Designing an antibody Fv against ZapA

The target is the cell division protein ZapA from Nitrospinaceae.

Target sequence: MSQSSKIKIFGKTYTVKTPSGDIDPQELAEYVDNKMQELSTGSAKLSTLDLGVLTALNLAHELALVRQELATLKEDQESRQEEINQRVSSLVSQVKTGLA

Starting Fv, heavy chain (HC) and light chain (LC), each numbered sequentially: VH: DVQLQESGPSLVKPSQTLSLTCSVTGDSVTSALWSWIRKFPGNRLEYMGYVNLQGSTSYNPSLKSRISITRDTSKNQYYLDLNSVTTEDTATYYCANGIGEYWGQGTLVTVSA VL: DIVLTQSPATLSVTPGNSVSLSCRASQSVLFSLHWYQQKSHESPRLLIKYATTRESGIPSRFRGRGRGTRFRLSINSVETEDFGMYFCQQSFRSPRTFGGGTKLEIK

Predicted structure:
């Protein structure tokens, strides 16, 4: 059954469908709302549209950083697996020699 | 060029209400998220709560119903009321905006009989 | 509540050396982790916002890293003006919370 939620962001209410992946739309709304509240702080006044664009850019930057870290972790995992494979091969060789 | 300045009593008796004012210049009190934060003896900071741009508040549950944060747009001020204080509320109180881009100078409030 | 655990509690360093301060969150705060410096008799000063972004006017020797639950603040070539308290704070979820602080002192 399709579910919908009411969320509030920057004083405005939206009705959204439940996102996939066991993600709570209230948590998403709180995160976006906090960003907008914090980014609007200061002497410079932004239109709501400009604030929304700035918030989207901030989130895109965060996504880029996570993707970069993911690529690094994949490289590290591959290196660690190669080390493990070399150690297993050495142990197998030692066992074969000892069974003589 | 935003400036924040706390004002209020430096001494409050137990069971009374602690009332502080933050005066804001260089920005509108409706144009930012405004916070109260306190520092206890021993360098421990506590985020007490905030009022956001739409006038909605969020309070630390450790303060329960003792805390109230309000603002006055005509005076460009926001306020802290902390009810039923005890000596454990002795701290330096700060006002701050957003994520602390600007802070007031802080005001020491001592709760003592 | 999201608990932020800072370590070490005290860090002694000779000026010119580099240090790294740790902040660990009890649950993910994504990038909503901020670092502040507080010297004796002064108000806190925002150093790093959103884990990695230096606030305007903050020297480049301060660098923030991390996301999620593990964060670090690095200070390359510590200067005498850097001694004081350092706090992390999360703005991901209410209530916003601070870490217990790290005191940076002269060795």
């Amino acid at each position: 059954m399709s579910q919908s939620s009411k969320i509030k962001i920057f004083g405005k209410t939206y009705t959204v469908k439940t996102p996939s992946g066991d993600i709570d739309p209230q948590e998403l709304a709180e995160y976006v709302d906090n960003k907008m509240q914090e980014l609007s702080t200061g002497s410079a006044k932004l239109s709501t549209l400009d604030l929304g664009v700035l918030t989207a850019l901030n989130l895109a930057h965060e996504l880029a950083l996570v993707r970069q870290e993911l690529a690094t972790l994949k490289e590290d995992q591959e290196s660690r697996q190669e080390e493990i494979n070399q150690r297993v091969s050495s142990l197998v060789s030692q066992v074969k020699t000892g069974l003589a | 060029d935003v400036q924040l300045q706390e004002s209020g009593p430096s001494l409050v008796k137990p069971s009374q209400t602690l009332s502080l004012t933050c005066s804001v210049t260089g920005d509108s009190v409706t144009s930012a998220l405004w916070s109260w934060i306190r520092k206890f003896p021993g360098n421990r900071l506590e985020y007490m709560g905030y009022v956001n741009l739409q006038g909605s508040t969020s309070y630390n549950p450790s303060l329960k119903s003792r805390i109230s944060i309000t603002r006055d747009t005509s005076k460009n001020q926001y306020y802290l009321d902390l009810n039923s204080v005890t000596t454990e509320d002795t701290a330096t109180y700060y006002c701050a905006n957003g994520i602390g881009e600007y802070w007031g100078q802080g005001t020491l409030v001592t709760v003592s009989a | 509540d999201i608990v932020l655990t800072q370590s070490p509690a005290t860090l002694s360093v000779t000026p010119g050396n580099s240090v790294s301060l740790s902040c660990r969150a009890s649950q993910s705060v994504l990038f909503s982790l901020h670092w502040y410096q507080q010297k004796s008799h002064e108000s806190p000063r925002l150093l790093i916002k959103y884990a990695t972004t230096r606030e305007s006017g903050i020297p480049s020797r301060f660098r923030g890293r991390g996301r999620g639950t593990r964060f670090r603040l690095s200070i390359n070539s510590v200067e005498t003006e850097d001694f004081g308290m350092y706090f992390c704070q999360q703005s991901f979820r209410s209530p916003r919370t601070f870490g217990g602080g790290t005191k940076l002192e002269i060795k």

All structures here are computer models, and every effect on binding is predicted by evaluating those models rather than measured.

Trial 1 is HC L33->Y / LC L30->F / LC S32->V. HC L33, in CDR-H1, packs against ZapA Q37, while in CDR-L1, LC L30 rests on ZapA Y31 and LC S32 grazes it. The result is a large predicted loss, so the starting design remains the baseline, the best design so far. The variant cannot be placed reliably. All three swaps add bulk, so crowding is one possibility.

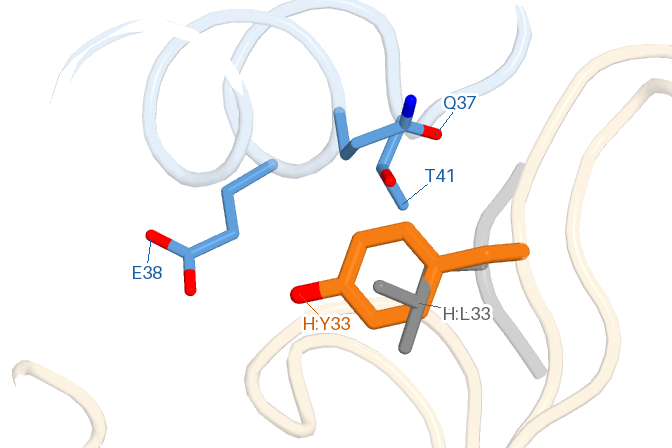
HC L33->Y overlaid on the earlier pose near ZapA Q37, E38 and T41, with the old side chain gray, the new one orange and target residues blue. These views use one predicted model apiece and draw its polar contacts as dashes; the text goes by what most predictions agree on, which may be fewer bonds.

Trial 2 tries HC Y50->A / LC S91->D. HC Y50 only brushes ZapA N34. LC S91, in CDR-L3, makes a backbone hydrogen bond with that residue and also bonds to ZapA E38. The pair is predicted to diminish binding sharply, and no dependable pose emerges. An aspartate beside the target's glutamate would probably be repelled, though removing the HC tyrosine ring could also matter.

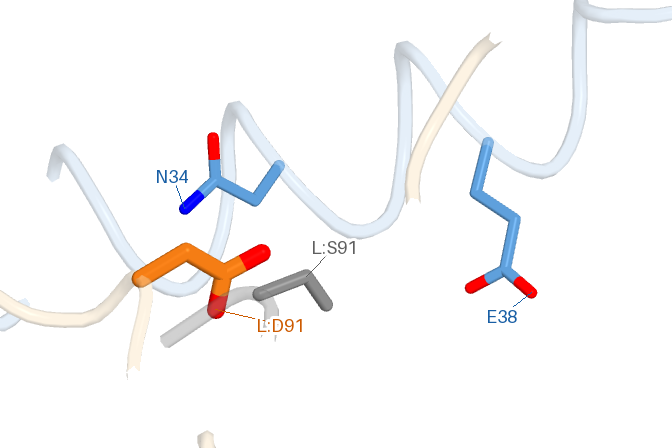
LC S91->D with ZapA N34 and E38.

Trial 3 changes CDR-H2 with HC N52->S / HC Q54->N. Both original residues contact ZapA Q37, the first by packing and the second by a hydrogen bond, and HC Q54 also lies against ZapA F10 and G11. This gives a predicted loss. HC S52 hardly reaches the target and HC N54 has no stable contact. LC R96 gains a bond to ZapA N34, but the backbone bonds from HC L53 to ZapA Q37 and LC S94 to ZapA E30 disappear. The shorter side chains seem to leave this patch underfilled.

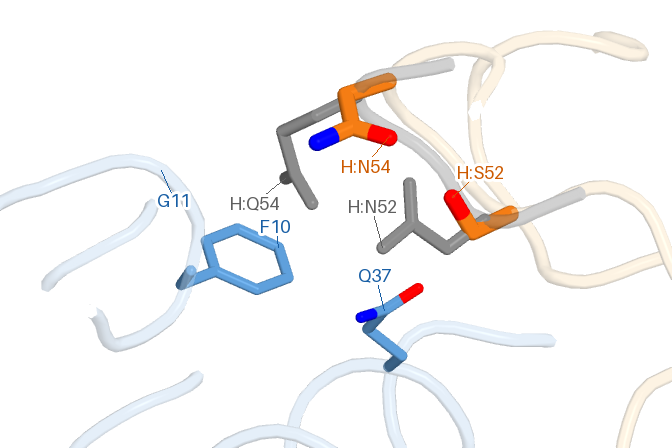
HC Q54->N and HC N52->S with ZapA F10, G11 and Q37.

In trial 4, HC N52->T / LC Y50->I replaces the asparagine resting on ZapA Q37 and a CDR-L2 tyrosine that hydrogen-bonds to ZapA E38. Binding is predicted to diminish, and the pose is uncertain. Isoleucine has no hydroxyl to offer the glutamate, which may be part of the cost, but the two swaps cannot be separated.

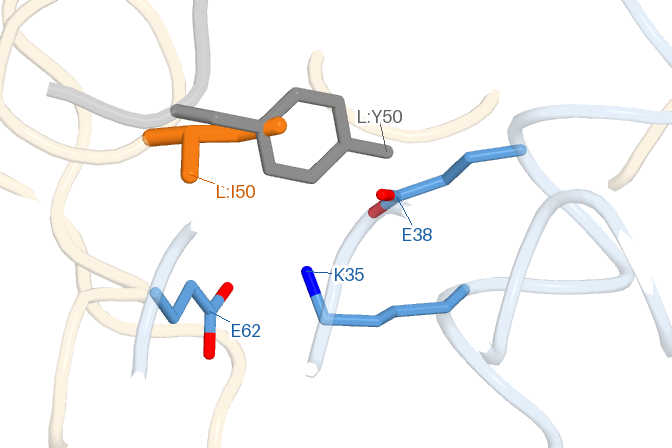
LC Y50->I with ZapA K35, E38 and E62.

Trial 5 combines HC S31->T / LC S32->T / LC F92->Q. The serines make glancing contacts, HC S31 with ZapA S40, T41 and K45, and LC S32 with ZapA Y31. LC F92 packs on that same tyrosine and bonds to ZapA N34 through its backbone. A large predicted loss follows, with no trustworthy placement. Giving up an aromatic partner for the tyrosine is a plausible cause, although either threonine could contribute.

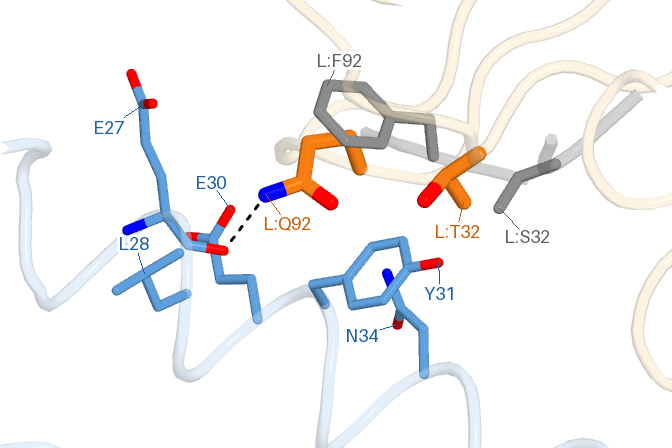
LC F92->Q and LC S32->T with ZapA E27, L28, E30, Y31 and N34.

Trial 6 stays within CDR-L1, with LC L30->I / LC F31->W. The leucine touches ZapA Y31, and the phenylalanine lies on ZapA E62 and L65 in a target helix. These swaps are predicted to diminish binding greatly, and the model settles on no clear pose. Both keep their hydrophobic character, so shape may be the problem: isoleucine branches close to the backbone and tryptophan needs more room.

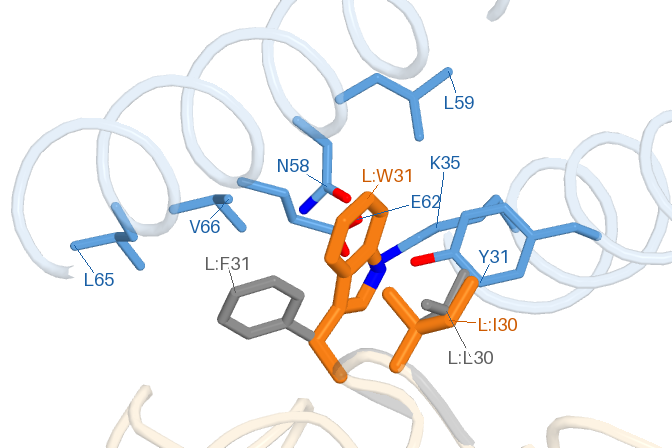
LC F31->W and LC L30->I overlaid on the earlier pose, with ZapA residues including Y31, E62, L65 and V66.

Trial 7 is HC Q54->T / LC Y50->H / LC F92->Q. The original residues contact, respectively, the ZapA F10, G11 and Q37 patch, ZapA E38, and ZapA Y31 and N34. The predicted loss is large, and the binding geometry is unresolved. LC Q92 appears in trial 5 too, which adds suspicion, but disturbing three contact sites together prevents assigning blame.

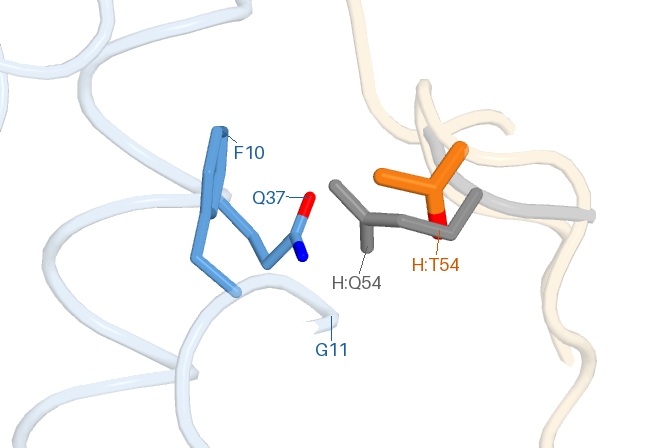
HC Q54->T with ZapA F10, G11 and Q37.

Trial 8 tries HC D27->G / HC S28->T / HC L53->A. The first two, in CDR-H1, have no lasting target contact, while HC L53 packs on ZapA Q37 and bonds to it through the backbone. The outcome is a large predicted gain, and this becomes the baseline.

CDR-H1 now engages a target loop. HC T28 forms a backbone-to-backbone hydrogen bond with ZapA G42, and the HC S31 backbone bonds to ZapA S40. Framework residue HC V2 packs on ZapA G42 and S43, which HC G27 also skims. HC A53 keeps its backbone bond and touches ZapA F10, while HC N97 stops packing on ZapA T41. Glycine's flexibility may let the two loops meet, though no swap is tested alone.

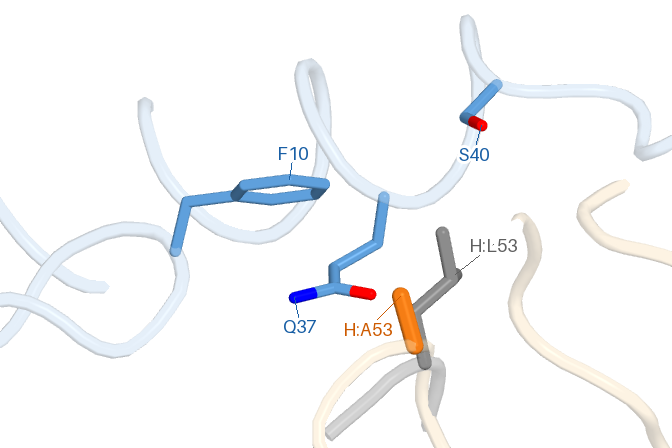
HC L53->A with ZapA F10, Q37 and S40.

Trial 9 makes HC A32->H / HC W34->Q / LC R96->Y. In the new baseline, HC A32 sits against ZapA T41, HC W34 touches ZapA G42, and LC R96 forms a salt bridge with ZapA E38. This brings a large predicted loss and no credible pose. Tyrosine cannot replace the arginine's charge, histidine may crowd the alanine's site, and the tryptophan probably supports the antibody's own core.

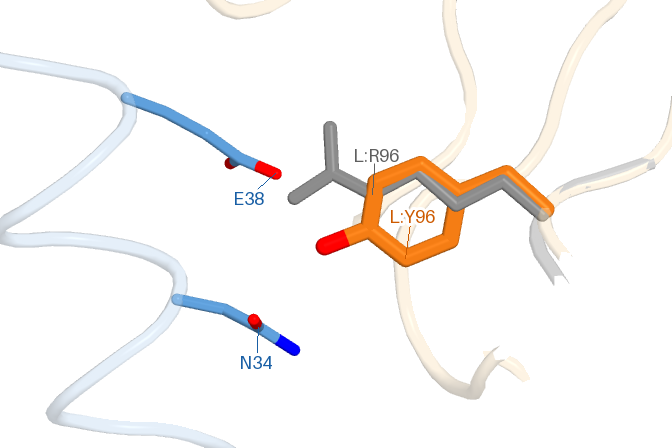
LC R96->Y overlaid on the earlier pose, with ZapA N34 and E38.

Trial 10, LC Y50->A / LC R96->L, changes two partners of ZapA E38, one hydrogen-bonded and one salt-bridged. It is predicted to diminish binding heavily. Neither new residue keeps a regular target contact, and HC V2, T28 and W34 lose contacts with ZapA G42 or S43. The likely lesson is that this glutamate needs polar partners, and that losing them loosens the fit elsewhere.

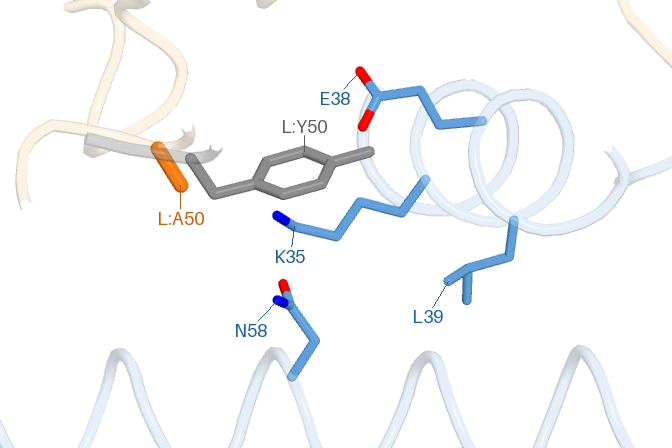
LC Y50->A with ZapA K35, E38, L39 and N58.

Trial 11 is HC A53->L / HC Q54->V. Both current residues touch ZapA F10 and hydrogen-bond to ZapA Q37, the alanine through its backbone. Predicted binding is about unchanged, so the baseline stays. HC V54 loses the hydrogen bond but still covers ZapA F10 and G11, and HC L53 adds packing on ZapA Q37. HC S31 gains packing and a backbone bond at ZapA G42 as HC W34 lets go. Set against trial 3, this suggests that covering the patch matters more than the glutamine's bond, unless the leucine is compensating.

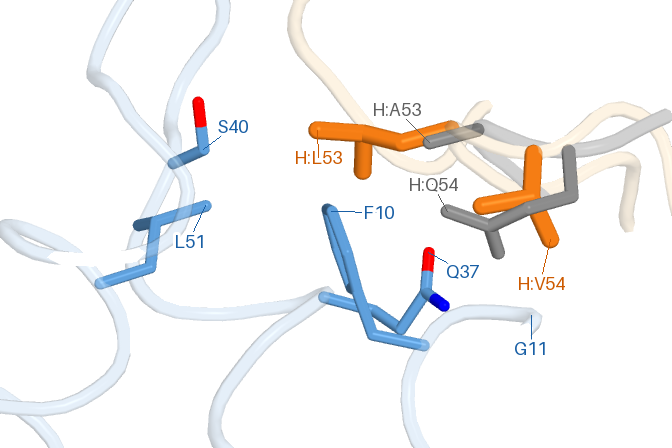
HC Q54->V and HC A53->L with ZapA F10, G11, Q37, S40 and L51.

Trial 12 applies HC L33->D / HC Y50->S / LC F92->Y. These positions rest on ZapA Q37, graze ZapA N34 and pack on ZapA Y31, respectively. The set produces a large predicted loss, leaving the pose in doubt. Aspartate puts a charge where leucine supplied packing, which could be costly. Shrinking HC Y50, as in trial 2, or adding a hydroxyl to LC F92 may also hurt.

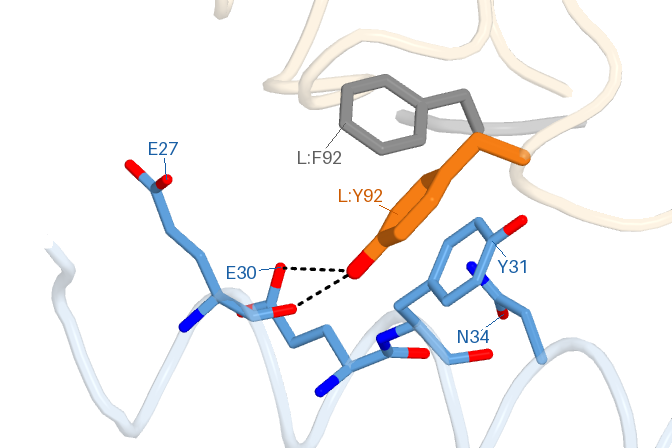
LC F92->Y with ZapA E27, E30, Y31 and N34.

Trial 13 tests HC S31->D / LC R93->K. The serine's backbone bonds to ZapA S40, and the arginine forms a salt bridge with ZapA E27. There is no real predicted change, and neither swap is kept. HC D31 retains the backbone bond and now touches ZapA K45, while LC K93 has no persistent contact. The effects may cancel, or both contacts may count for little.

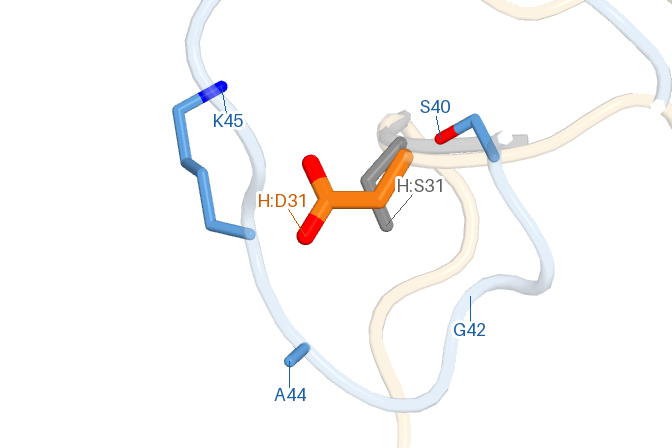
HC S31->D with ZapA S40, G42, A44 and K45.

Trial 14 pairs HC A53->L / LC L30->E. The alanine contacts ZapA F10 and Q37, and the leucine packs on ZapA Y31. Together they are predicted to boost binding, and both enter the baseline. HC L53 packs on both its neighbors, and the ZapA G42 contact shifts from HC W34 to HC S31 as in trial 11. LC E30 still lies on ZapA Y31, while LC R93 gains packing on ZapA E30. Glutamate's methylenes may preserve the packing while its charged tip suits solvent, but the credit belongs to the pair.

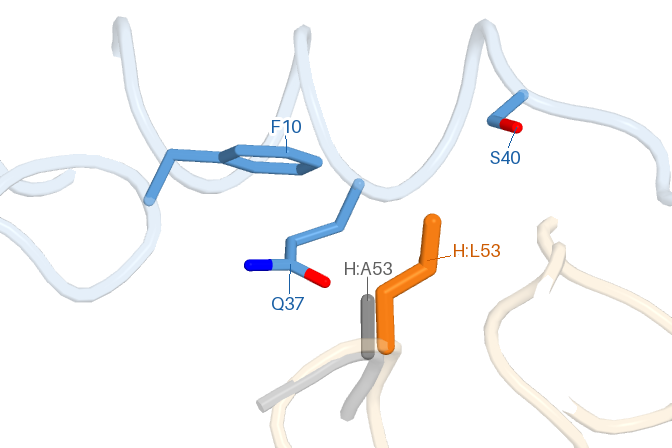
HC A53->L with ZapA F10, Q37 and S40.

Trial 15 is HC L53->I / LC S91->G, changing the leucine on ZapA F10 and Q37 and the serine bonded to ZapA E38. The prediction is essentially level, so the baseline holds. Isoleucine reproduces the leucine's contacts. LC G91 gives up the glutamate bond but makes a backbone bond to ZapA N34, and LC R93 moves its packing from ZapA E30 to E27. The serine hydroxyl looks dispensable, perhaps because the glutamate has other partners.

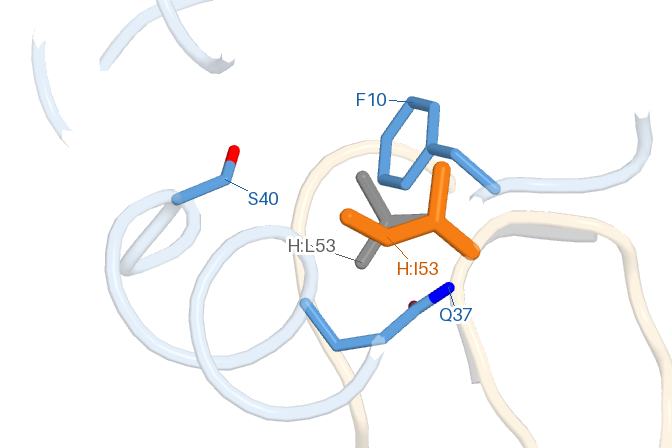
HC L53->I with ZapA F10, Q37 and S40.

Trial 16 tries HC G27->D / HC S58->Y / LC E30->L. The glycine skims ZapA G42 and S43, the serine has no consistent contact, and the glutamate rests on ZapA Y31. The result is a large predicted loss, and the swaps are dropped. LC L30 still packs and HC Y58 just reaches ZapA D33, but HC D27 sits clear of the target. HC T28 and S31 lose their backbone bonds to ZapA G42, and HC V2 leaves ZapA S43. This partly reverses trial 8 and points to the glycine, without isolating it.

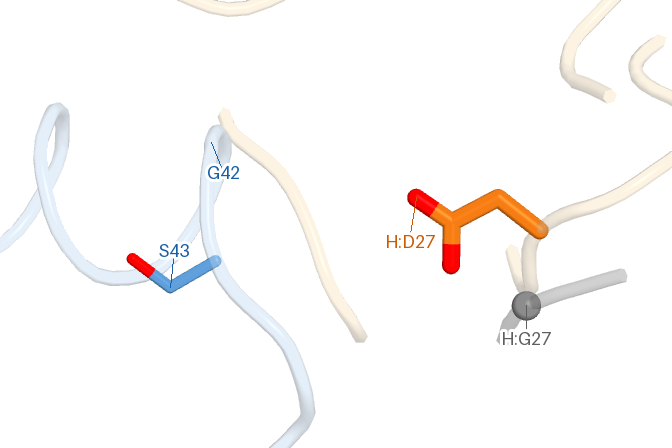
HC G27->D with ZapA G42 and S43.

The best design overall comes from trial 14. It carries HC D27->G / HC S28->T / LC L30->E, with HC 53 back at leucine, and shows a large predicted gain over the start with a confidently modelled interface.

Final sequence: VH: DVQLQESGPSLVKPSQTLSLTCSVTGGTVTSALWSWIRKFPGNRLEYMGYVNLQGSTSYNPSLKSRISITRDTSKNQYYLDLNSVTTEDTATYYCANGIGEYWGQGTLVTVSA VL: DIVLTQSPATLSVTPGNSVSLSCRASQSVEFSLHWYQQKSHESPRLLIKYATTRESGIPSRFRGRGRGTRFRLSINSVETEDFGMYFCQQSFRSPRTFGGGTKLEIK

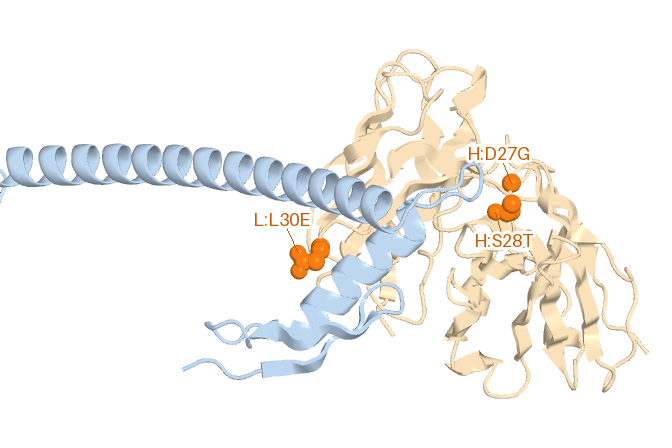
The whole final complex, with ZapA pale blue, the Fv pale orange and side chains differing from the start as orange spheres.

The predictions favor a binder that meets the ZapA S40 to S43 loop closely, with glycine at HC 27, backbone bonds from HC T28 and S31, and packing from HC V2 and the small HC A32. They also favor polar partners for ZapA E38, especially LC Y50 and the positively charged LC R96. Around ZapA F10, G11 and Q37, they keep HC L33 and N52, accept leucine, isoleucine or alanine at HC 53, and prefer a side chain at HC 54 that still covers the patch.

On the light chain, the favored design has F92 and E30 against ZapA Y31, F31 against ZapA E62, L65 and V66, and arginines at 93 and 67 facing the target's E27, E30 and E69. Since every trial mixes swaps, the cautions are provisional: avoid aspartate at HC 27 or LC 91, nonpolar replacements for LC Y50 and R96, extra bulk at HC 33 or LC 31, glutamine at LC 92, and shortening HC 52 and 54 together.